# Side-chain replacements in an antibody Fv against a Bacteroidales ankyrin repeat domain-containing protein

Target sequence, possibly a single domain: MRKEQPLIQYDIKVLLALVKSLQGDKVFFKFLAENGYLELAAWSNCVRGDIEALKWLFNNEYPTLAVLSNAIDGEKHAVRWIEHTKDEFLIHFAAACRGDQKSFMWFKAKELQVFIYMITEIREVLKVQVKDSIFWYRWKW

Starting Fv: VH: EVKLQESGPSLVKPSQTLSLTCSVTGDPAKASPWSWIRQFPGNRLEYMGFVFLGDFAEYNPSLKSRISITRDTSKNQYYLDLNSVTTEDTAVYYCANNFGDYWGQGTTVTVSS VL: DIELTQSPATLSVTPGNSVSISCRASQSVTNSGGVNMLFWYQQKSHESPRLLIKYATTLESGIPSRFSGSGSGTDFTLSINSVETEDLAVYFCQQRRNGIYTFGGGTKLEIK

Here is the predicted structure of the unmutated complex.
């Protein structure tokens, strides 16, 4: 029954494409969507505010990605579920995206550079959400 | 097509435990949250709580330690246990997915001596 | 808990006329992404609730276009343009912003 791949286990090339998709680059969104990584394309849209992508993730057996997006936004049930997993990567990733400096340093100490880039971009996305209308690549989920 | 059906007793005596089952057929999203909601006489709706992956559950504080929501994913079944019931627990009980687009038909439970 | 207050409790309308139902939240239901976590349900007699409107404004698939939703933050409106006899129901708002979801008290729509 295992379908959901842990975020830390994706190939580096795919993770770099995900960073670009989080930045709003639709070329990399389409790369992910059309090359077998639709869950990562959906997740980048979720992080940018696409609620239909969130529903798609739950409905397509990607619950950890879905909850992680909610935990990045500070939704209380999602934060508690992430803590319930006892997965150090997930706990530190979500907290670092919310600005926790100790969790950010955990990634630096582990030399997890691509996730440092990803966290940085997610934090920029969260700043934009406060000021402007939400923009994500429109996809028929 | 996903379909939800509640089952269990229609009459429960005060101080007993109310136990209900939600059976899900079709191709359900096993990894999504599943909720119980009840509707009192007079139409008021109350969200009771949900269960999610890893048997993680969160409950309405008004039900505090009286409630347990559990699941058996091998059977596509979700369970509600509400202990120490009183006549105030008389209601129609629904199961639903947490997105609200699938609801069961509801089962009426009366708590009476 | 976010409390939802619906008004009016009851509406009577002649078919073909339009109605509006108000839902006011005790605190904002807008999430950090700017999405209003406010939902509308229709419940006909002896039926379970049916989702009508998602995220304050988005029609659920299969819902007639005479239904619409508007508002943001704490003040929301469900509108039914050109009410039909099949619209006889109780209408509920629901918030999903944080914590345990809550429902408004309902608005009964009666057809004259």

The site is largely helical. The heavy chain (HC) covers target Phe58, Pro63, Val67, Trp81 and His84 and pairs acidic residues with Lys55 and Arg80. The light chain (LC) meets Ile51, Glu52 and Asp73, and both chains contact His77.

All structures are computer models, and all binding effects are predicted from them rather than measured. Residues labelled HC or LC are the binder's, numbered sequentially along each chain; unlabelled residues are the target's. The baseline is the best design so far, initially the starting Fv.

## 1. LC S32Y + LC Y55W

This variant shows a large predicted loss. In the baseline, LC Ser32 in CDR-L1 hydrogen-bonds to Asp73, and LC Tyr55 in CDR-L2 rests against Ile51. The larger rings may fit poorly, but the variant has no reliable pose and neither replacement is isolated.

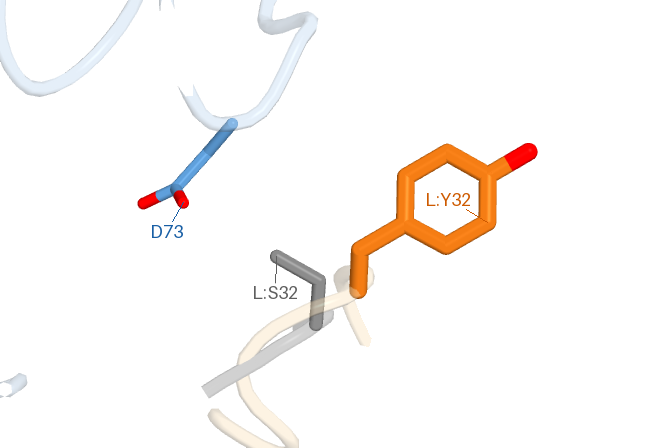
LC S32Y near Asp73, with the old side chain gray, the new one orange and target residues blue. These views use one predicted model apiece and draw its polar contacts as dashes; the description keeps to bonds found in a majority of the models.

## 2. HC F56K + LC N31K

The pair underperforms badly in silico. HC Phe56 in CDR-H2 lies against Arg80, Trp81 and His84, while LC Asn31 in CDR-L1 only grazes Ile51. No dependable pose emerges. Trading a ring for a positive charge beside Arg80 is a plausible cause, though either lysine could contribute.

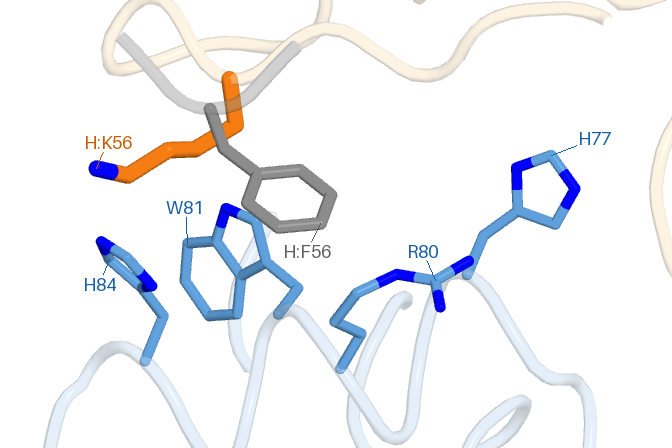
HC F56K with His77, Arg80, Trp81 and His84.

## 3. HC A29S + LC S32R

Predicted binding is essentially unchanged, and the baseline stays. HC Ser29 in CDR-H1 remains peripheral, like the alanine before it. LC Arg32 replaces the hydrogen bond to Asp73 with a salt bridge, while LC Lys54 loses its bridge to Glu52. These and other small changes may cancel.

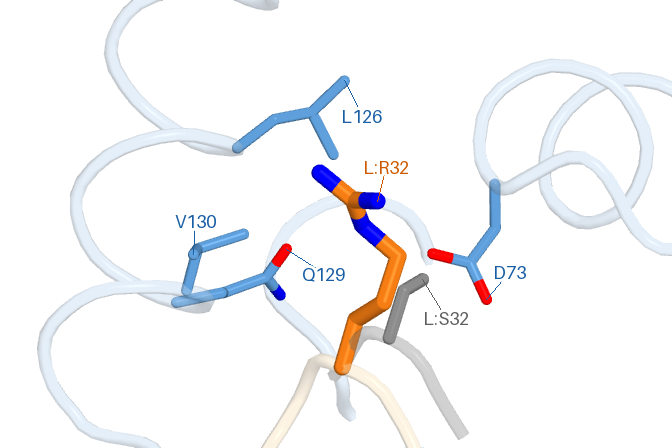
LC S32R with Asp73, Leu126, Gln129 and Val130.

## 4. HC F56P

The variant is a far poorer predicted binder, with no trustworthy pose. Proline lacks the aromatic face that covers Arg80, Trp81 and His84, and it constrains the backbone. Either effect could destabilize the CDR-H2 contacts.

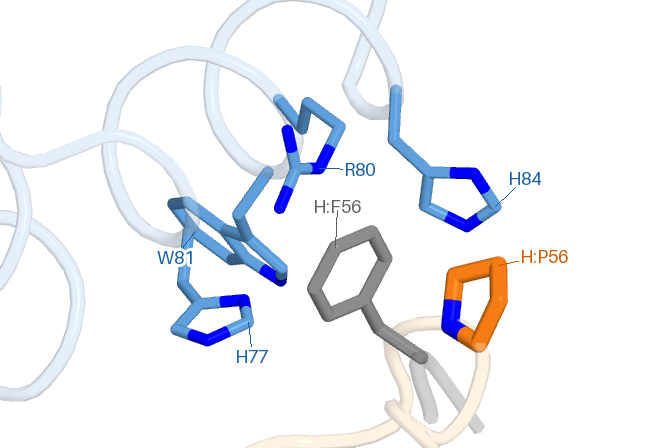
HC F56P laid onto the earlier design's pose, with His77, Arg80, Trp81 and His84.

## 5. HC K30D

The result is a predicted loss. HC Lys30 in CDR-H1 brushes Glu61, whereas aspartate makes no stable contact, and LC Val35 also leaves Ile51. Reversing the charge near a glutamate may turn weak attraction into repulsion.

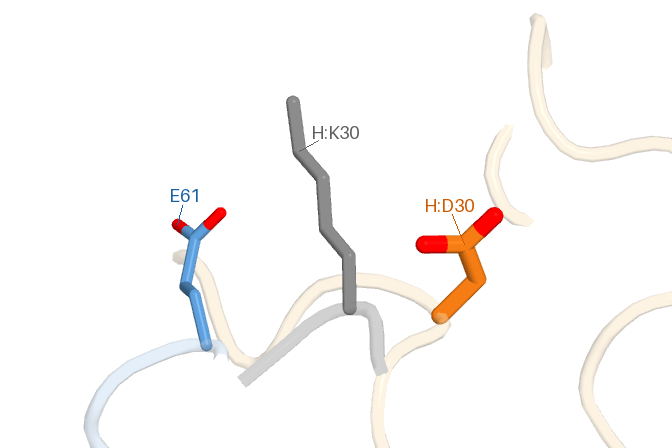
HC K30D near Glu61.

## 6. LC N31V

Valine underperforms in silico, and its pose is uncertain. LC Asn31 makes only marginal contact with Ile51, so lost contacts explain little. A branched, nonpolar side chain may suit this part of the loop poorly.

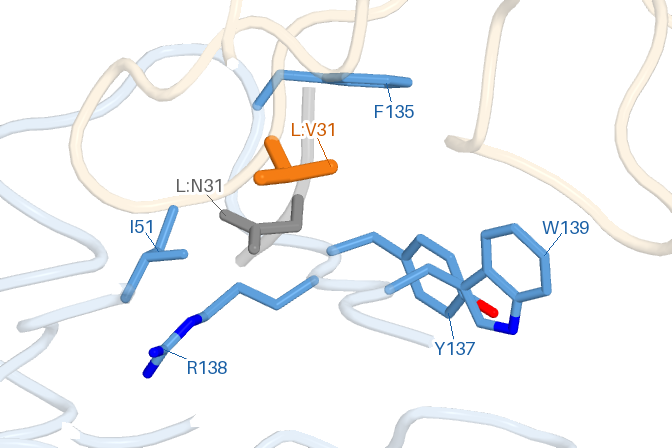
LC N31V with Ile51, Phe135, Tyr137, Arg138 and Trp139.

## 7. HC D101G

A large predicted loss follows, and the complex cannot be modelled reliably. HC Asp101 in CDR-H3 forms a salt bridge with Lys55. Glycine removes that charge and may also loosen the loop carrying HC Phe99 against Lys55 and Phe58.

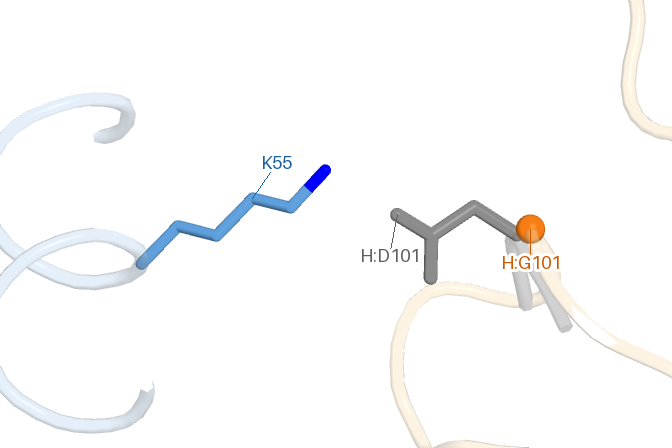
HC D101G laid onto the earlier design's pose, with Lys55.

## 8. LC N31R

Arginine outperforms the baseline in silico and is carried forward. Where asparagine skims Ile51, LC Arg31 packs against it, hydrogen-bonds to Asn70 and forms a salt bridge with Asp73. Its long stem and charged tip appear to match these adjacent nonpolar and polar surfaces. In CDR-L3, LC Arg97 also pairs with Asp73, and LC Asn98 bonds to the Lys76 backbone.

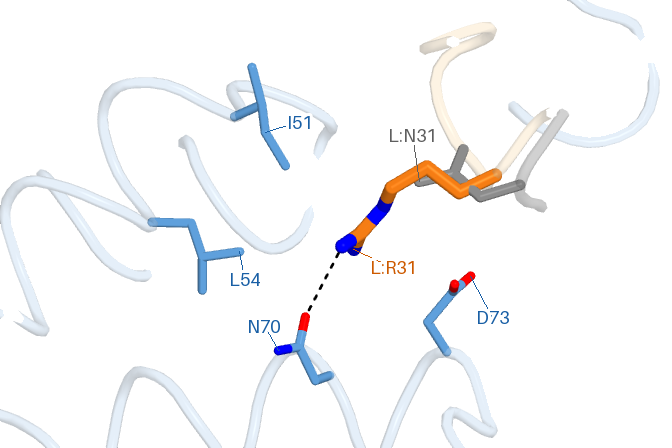
LC N31R with Ile51, Leu54, Asn70 and Asp73.

## 9. LC S32G + LC V35T

The variant is about level in silico and is not retained. LC Gly32 still hydrogen-bonds to Asp73, using its backbone. LC Thr35, similar in shape to valine, keeps the CDR-L1 contact with Ile51. Preserving both interactions probably explains the neutral result.

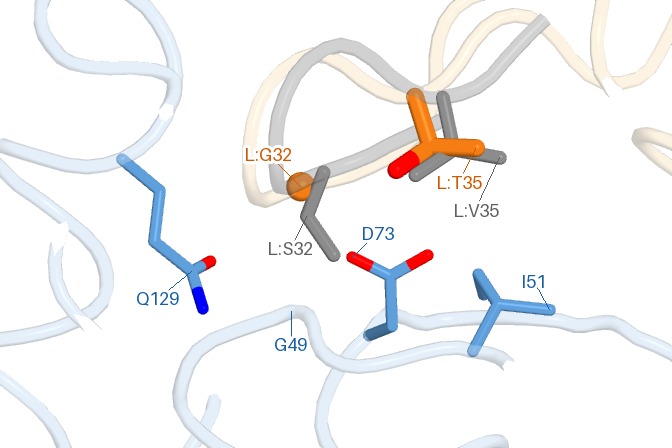
LC S32G + LC V35T with Gly49, Ile51, Asp73 and Gln129.

## 10. LC G33F + LC I100F

The pair gives a predicted gain and becomes the baseline. LC Gly33 in CDR-L1 has only glancing contacts. LC Phe33 settles against Val47, Arg48, Gly49, Val125, Leu126, Gln129, Val130 and Lys131, and its backbone bonds to Gln129. In CDR-L3, LC Phe100 packs against His77, which isoleucine hardly reaches. Covering the largely nonpolar patch at LC position 33 is an attractive explanation, but this variant cannot separate the replacements.

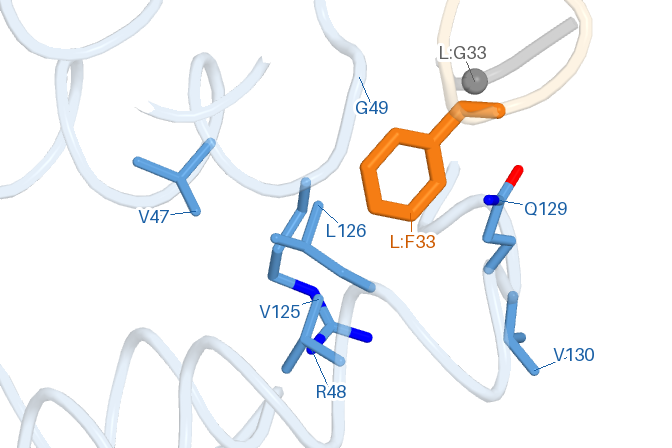
LC G33F with Val47, Arg48, Gly49, Val125, Leu126, Gln129 and Val130.

## 11. LC S32N + LC F100G

This variant is a better predicted binder, and both replacements are kept. LC Asn32 preserves serine's hydrogen bonds to Asp73, and its longer amide side chain also bonds to Gln129. LC Gly100 gives up His77, but LC Tyr101 now packs there and hydrogen-bonds to Glu75. Removing the ring may make room for this arrangement; the individual contributions remain unresolved.

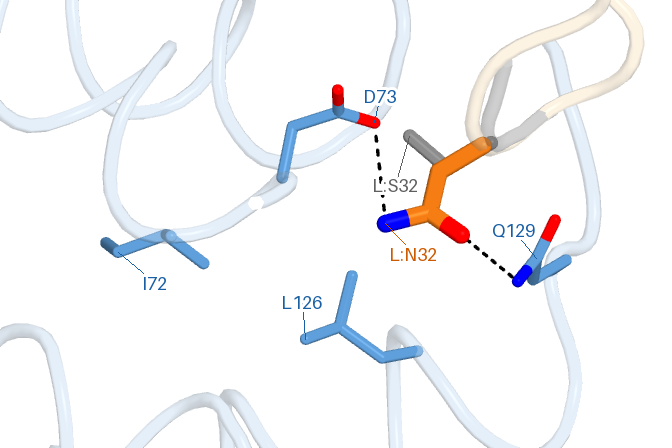
LC S32N with Ile72, Asp73, Leu126 and Gln129.

## 12. HC N98Q + LC R31P

The predicted loss is large, and the pose shifts. HC Gln98 in CDR-H3 gains a contact with Phe58 that asparagine lacks. LC Pro31, however, keeps none of arginine's contacts with Ile51, Asn70 and Asp73, and LC Asn32 loses its bonds to Asp73 and Gln129. Disruption of this CDR-L1 network is the likelier cause, although the HC replacement may contribute.

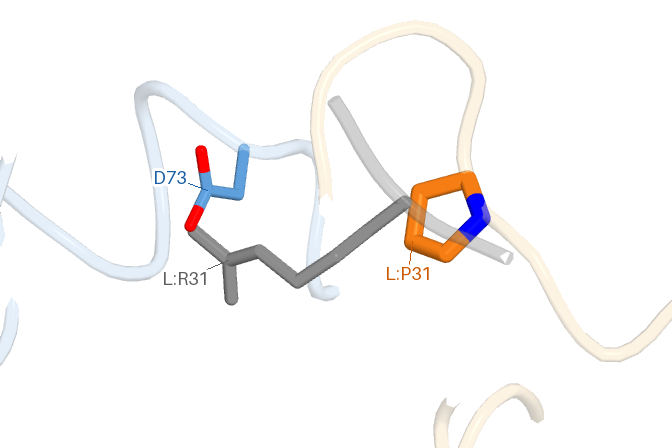
LC R31P near Asp73, with the old binder laid onto the new pose.

## 13. LC F33I

Isoleucine is a poorer predicted binder than phenylalanine here. The broad packing shrinks to Gly49 and Leu126, and neighbouring LC Asn32 loses its Gln129 contacts and a hydrogen bond to Asp73. Hydrophobicity alone seems insufficient; the ring's size and shape probably matter.

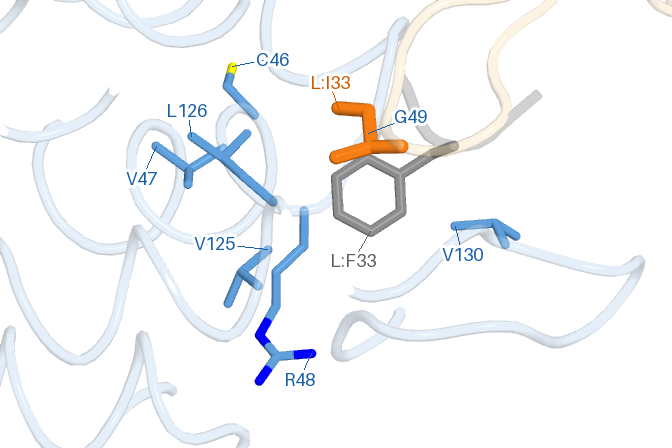
LC F33I with Val47, Arg48, Gly49, Val125, Leu126 and Val130.

## 14. HC F50L + LC K54I

The variant underperforms by a wide margin in silico. HC Leu50 in CDR-H2 still packs against His77, as phenylalanine does. In the framework, LC Ile54 removes a like charge near Lys55 but forfeits the salt bridge to Glu52. LC Glu60 gains a bridge to Lys55, while LC Asn32 and LC Phe33 lose their bonds to Gln129. The lost polar contacts may dominate, but neither replacement is tested alone.

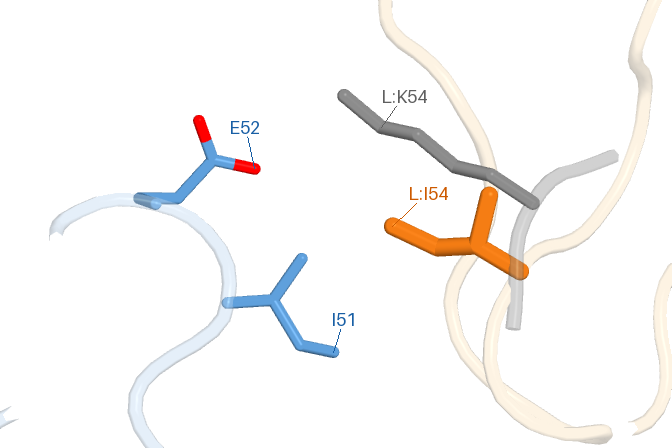
LC K54I with Ile51 and Glu52.

## 15. HC F50T + LC F33T

These replacements produce a large predicted loss. HC Thr50 no longer holds His77, and LC Thr33 packs only against Arg48 and Gly49. HC Phe52 also loses Phe58, Pro63 and Val67. Small polar side chains apparently cannot stand in for the rings, although the share of each is unknown.

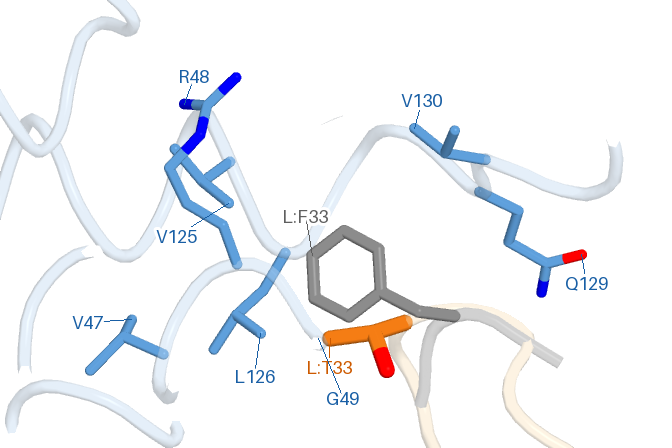
LC F33T with Val47, Arg48, Gly49, Val125, Leu126, Gln129 and Val130.

## 16. LC V35M + LC G99S

The variant underperforms in silico and is dropped. LC Met35 packs against Ile51 just as valine does. LC Ser99 in CDR-L3 touches His77 but lacks glycine's backbone hydrogen bond to it. That bond may depend on a conformation glycine favors, though an effect of methionine cannot be excluded.

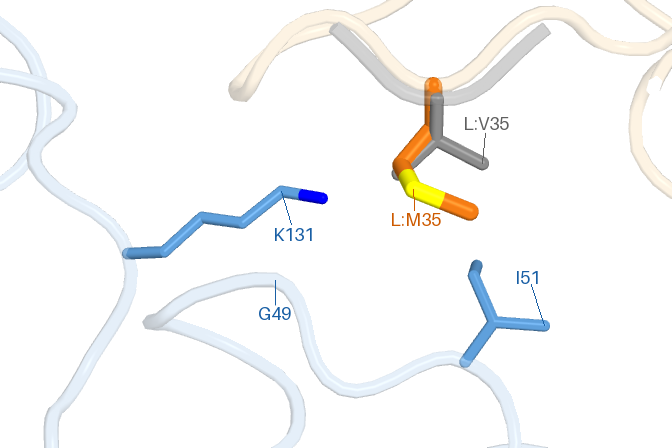
LC V35M with Gly49, Ile51 and Lys131.

## Final design

The best design is variant 11, a far better predicted binder than the starting Fv, with a confidently modelled interface. It carries LC N31R + LC S32N + LC G33F + LC I100G and an unchanged HC.

Final Fv: VH: EVKLQESGPSLVKPSQTLSLTCSVTGDPAKASPWSWIRQFPGNRLEYMGFVFLGDFAEYNPSLKSRISITRDTSKNQYYLDLNSVTTEDTAVYYCANNFGDYWGQGTTVTVSS VL: DIELTQSPATLSVTPGNSVSISCRASQSVTRNFGVNMLFWYQQKSHESPRLLIKYATTLESGIPSRFSGSGSGTDFTLSINSVETEDLAVYFCQQRRNGGYTFGGGTKLEIK

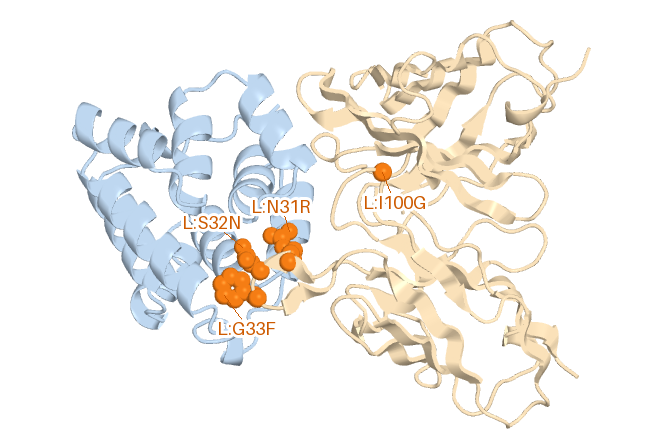
The whole final complex, with the target pale blue, the binder pale orange and side chains that differ from the start as orange spheres.

## What the predictions favor

On the HC, the predictions favor keeping aromatic CDR-H2 residues: HC Phe56 against Arg80, Trp81 and His84, and, on less direct evidence, HC Phe50 at His77 and HC Phe52 over Phe58, Pro63 and Val67. They also favor complementary charges, most clearly HC Asp101 opposite Lys55 and probably LC Lys54 opposite Glu52.

On the LC, the predicted gains center on CDR-L1. Position 31 suits arginine, which spans Ile51, Asn70 and Asp73. Position 32 appears tolerant of several residues that bond to Asp73, with asparagine also reaching Gln129. Position 33 suits an aromatic ring on the patch around Val47, Val125 and Leu126. Glycines at LC positions 99 and 100 accompany the best modelled contacts with His77.

The models argue against shrinking the interface rings, placing proline in the contact loops, removing established salt bridges and putting an acidic residue near Glu61.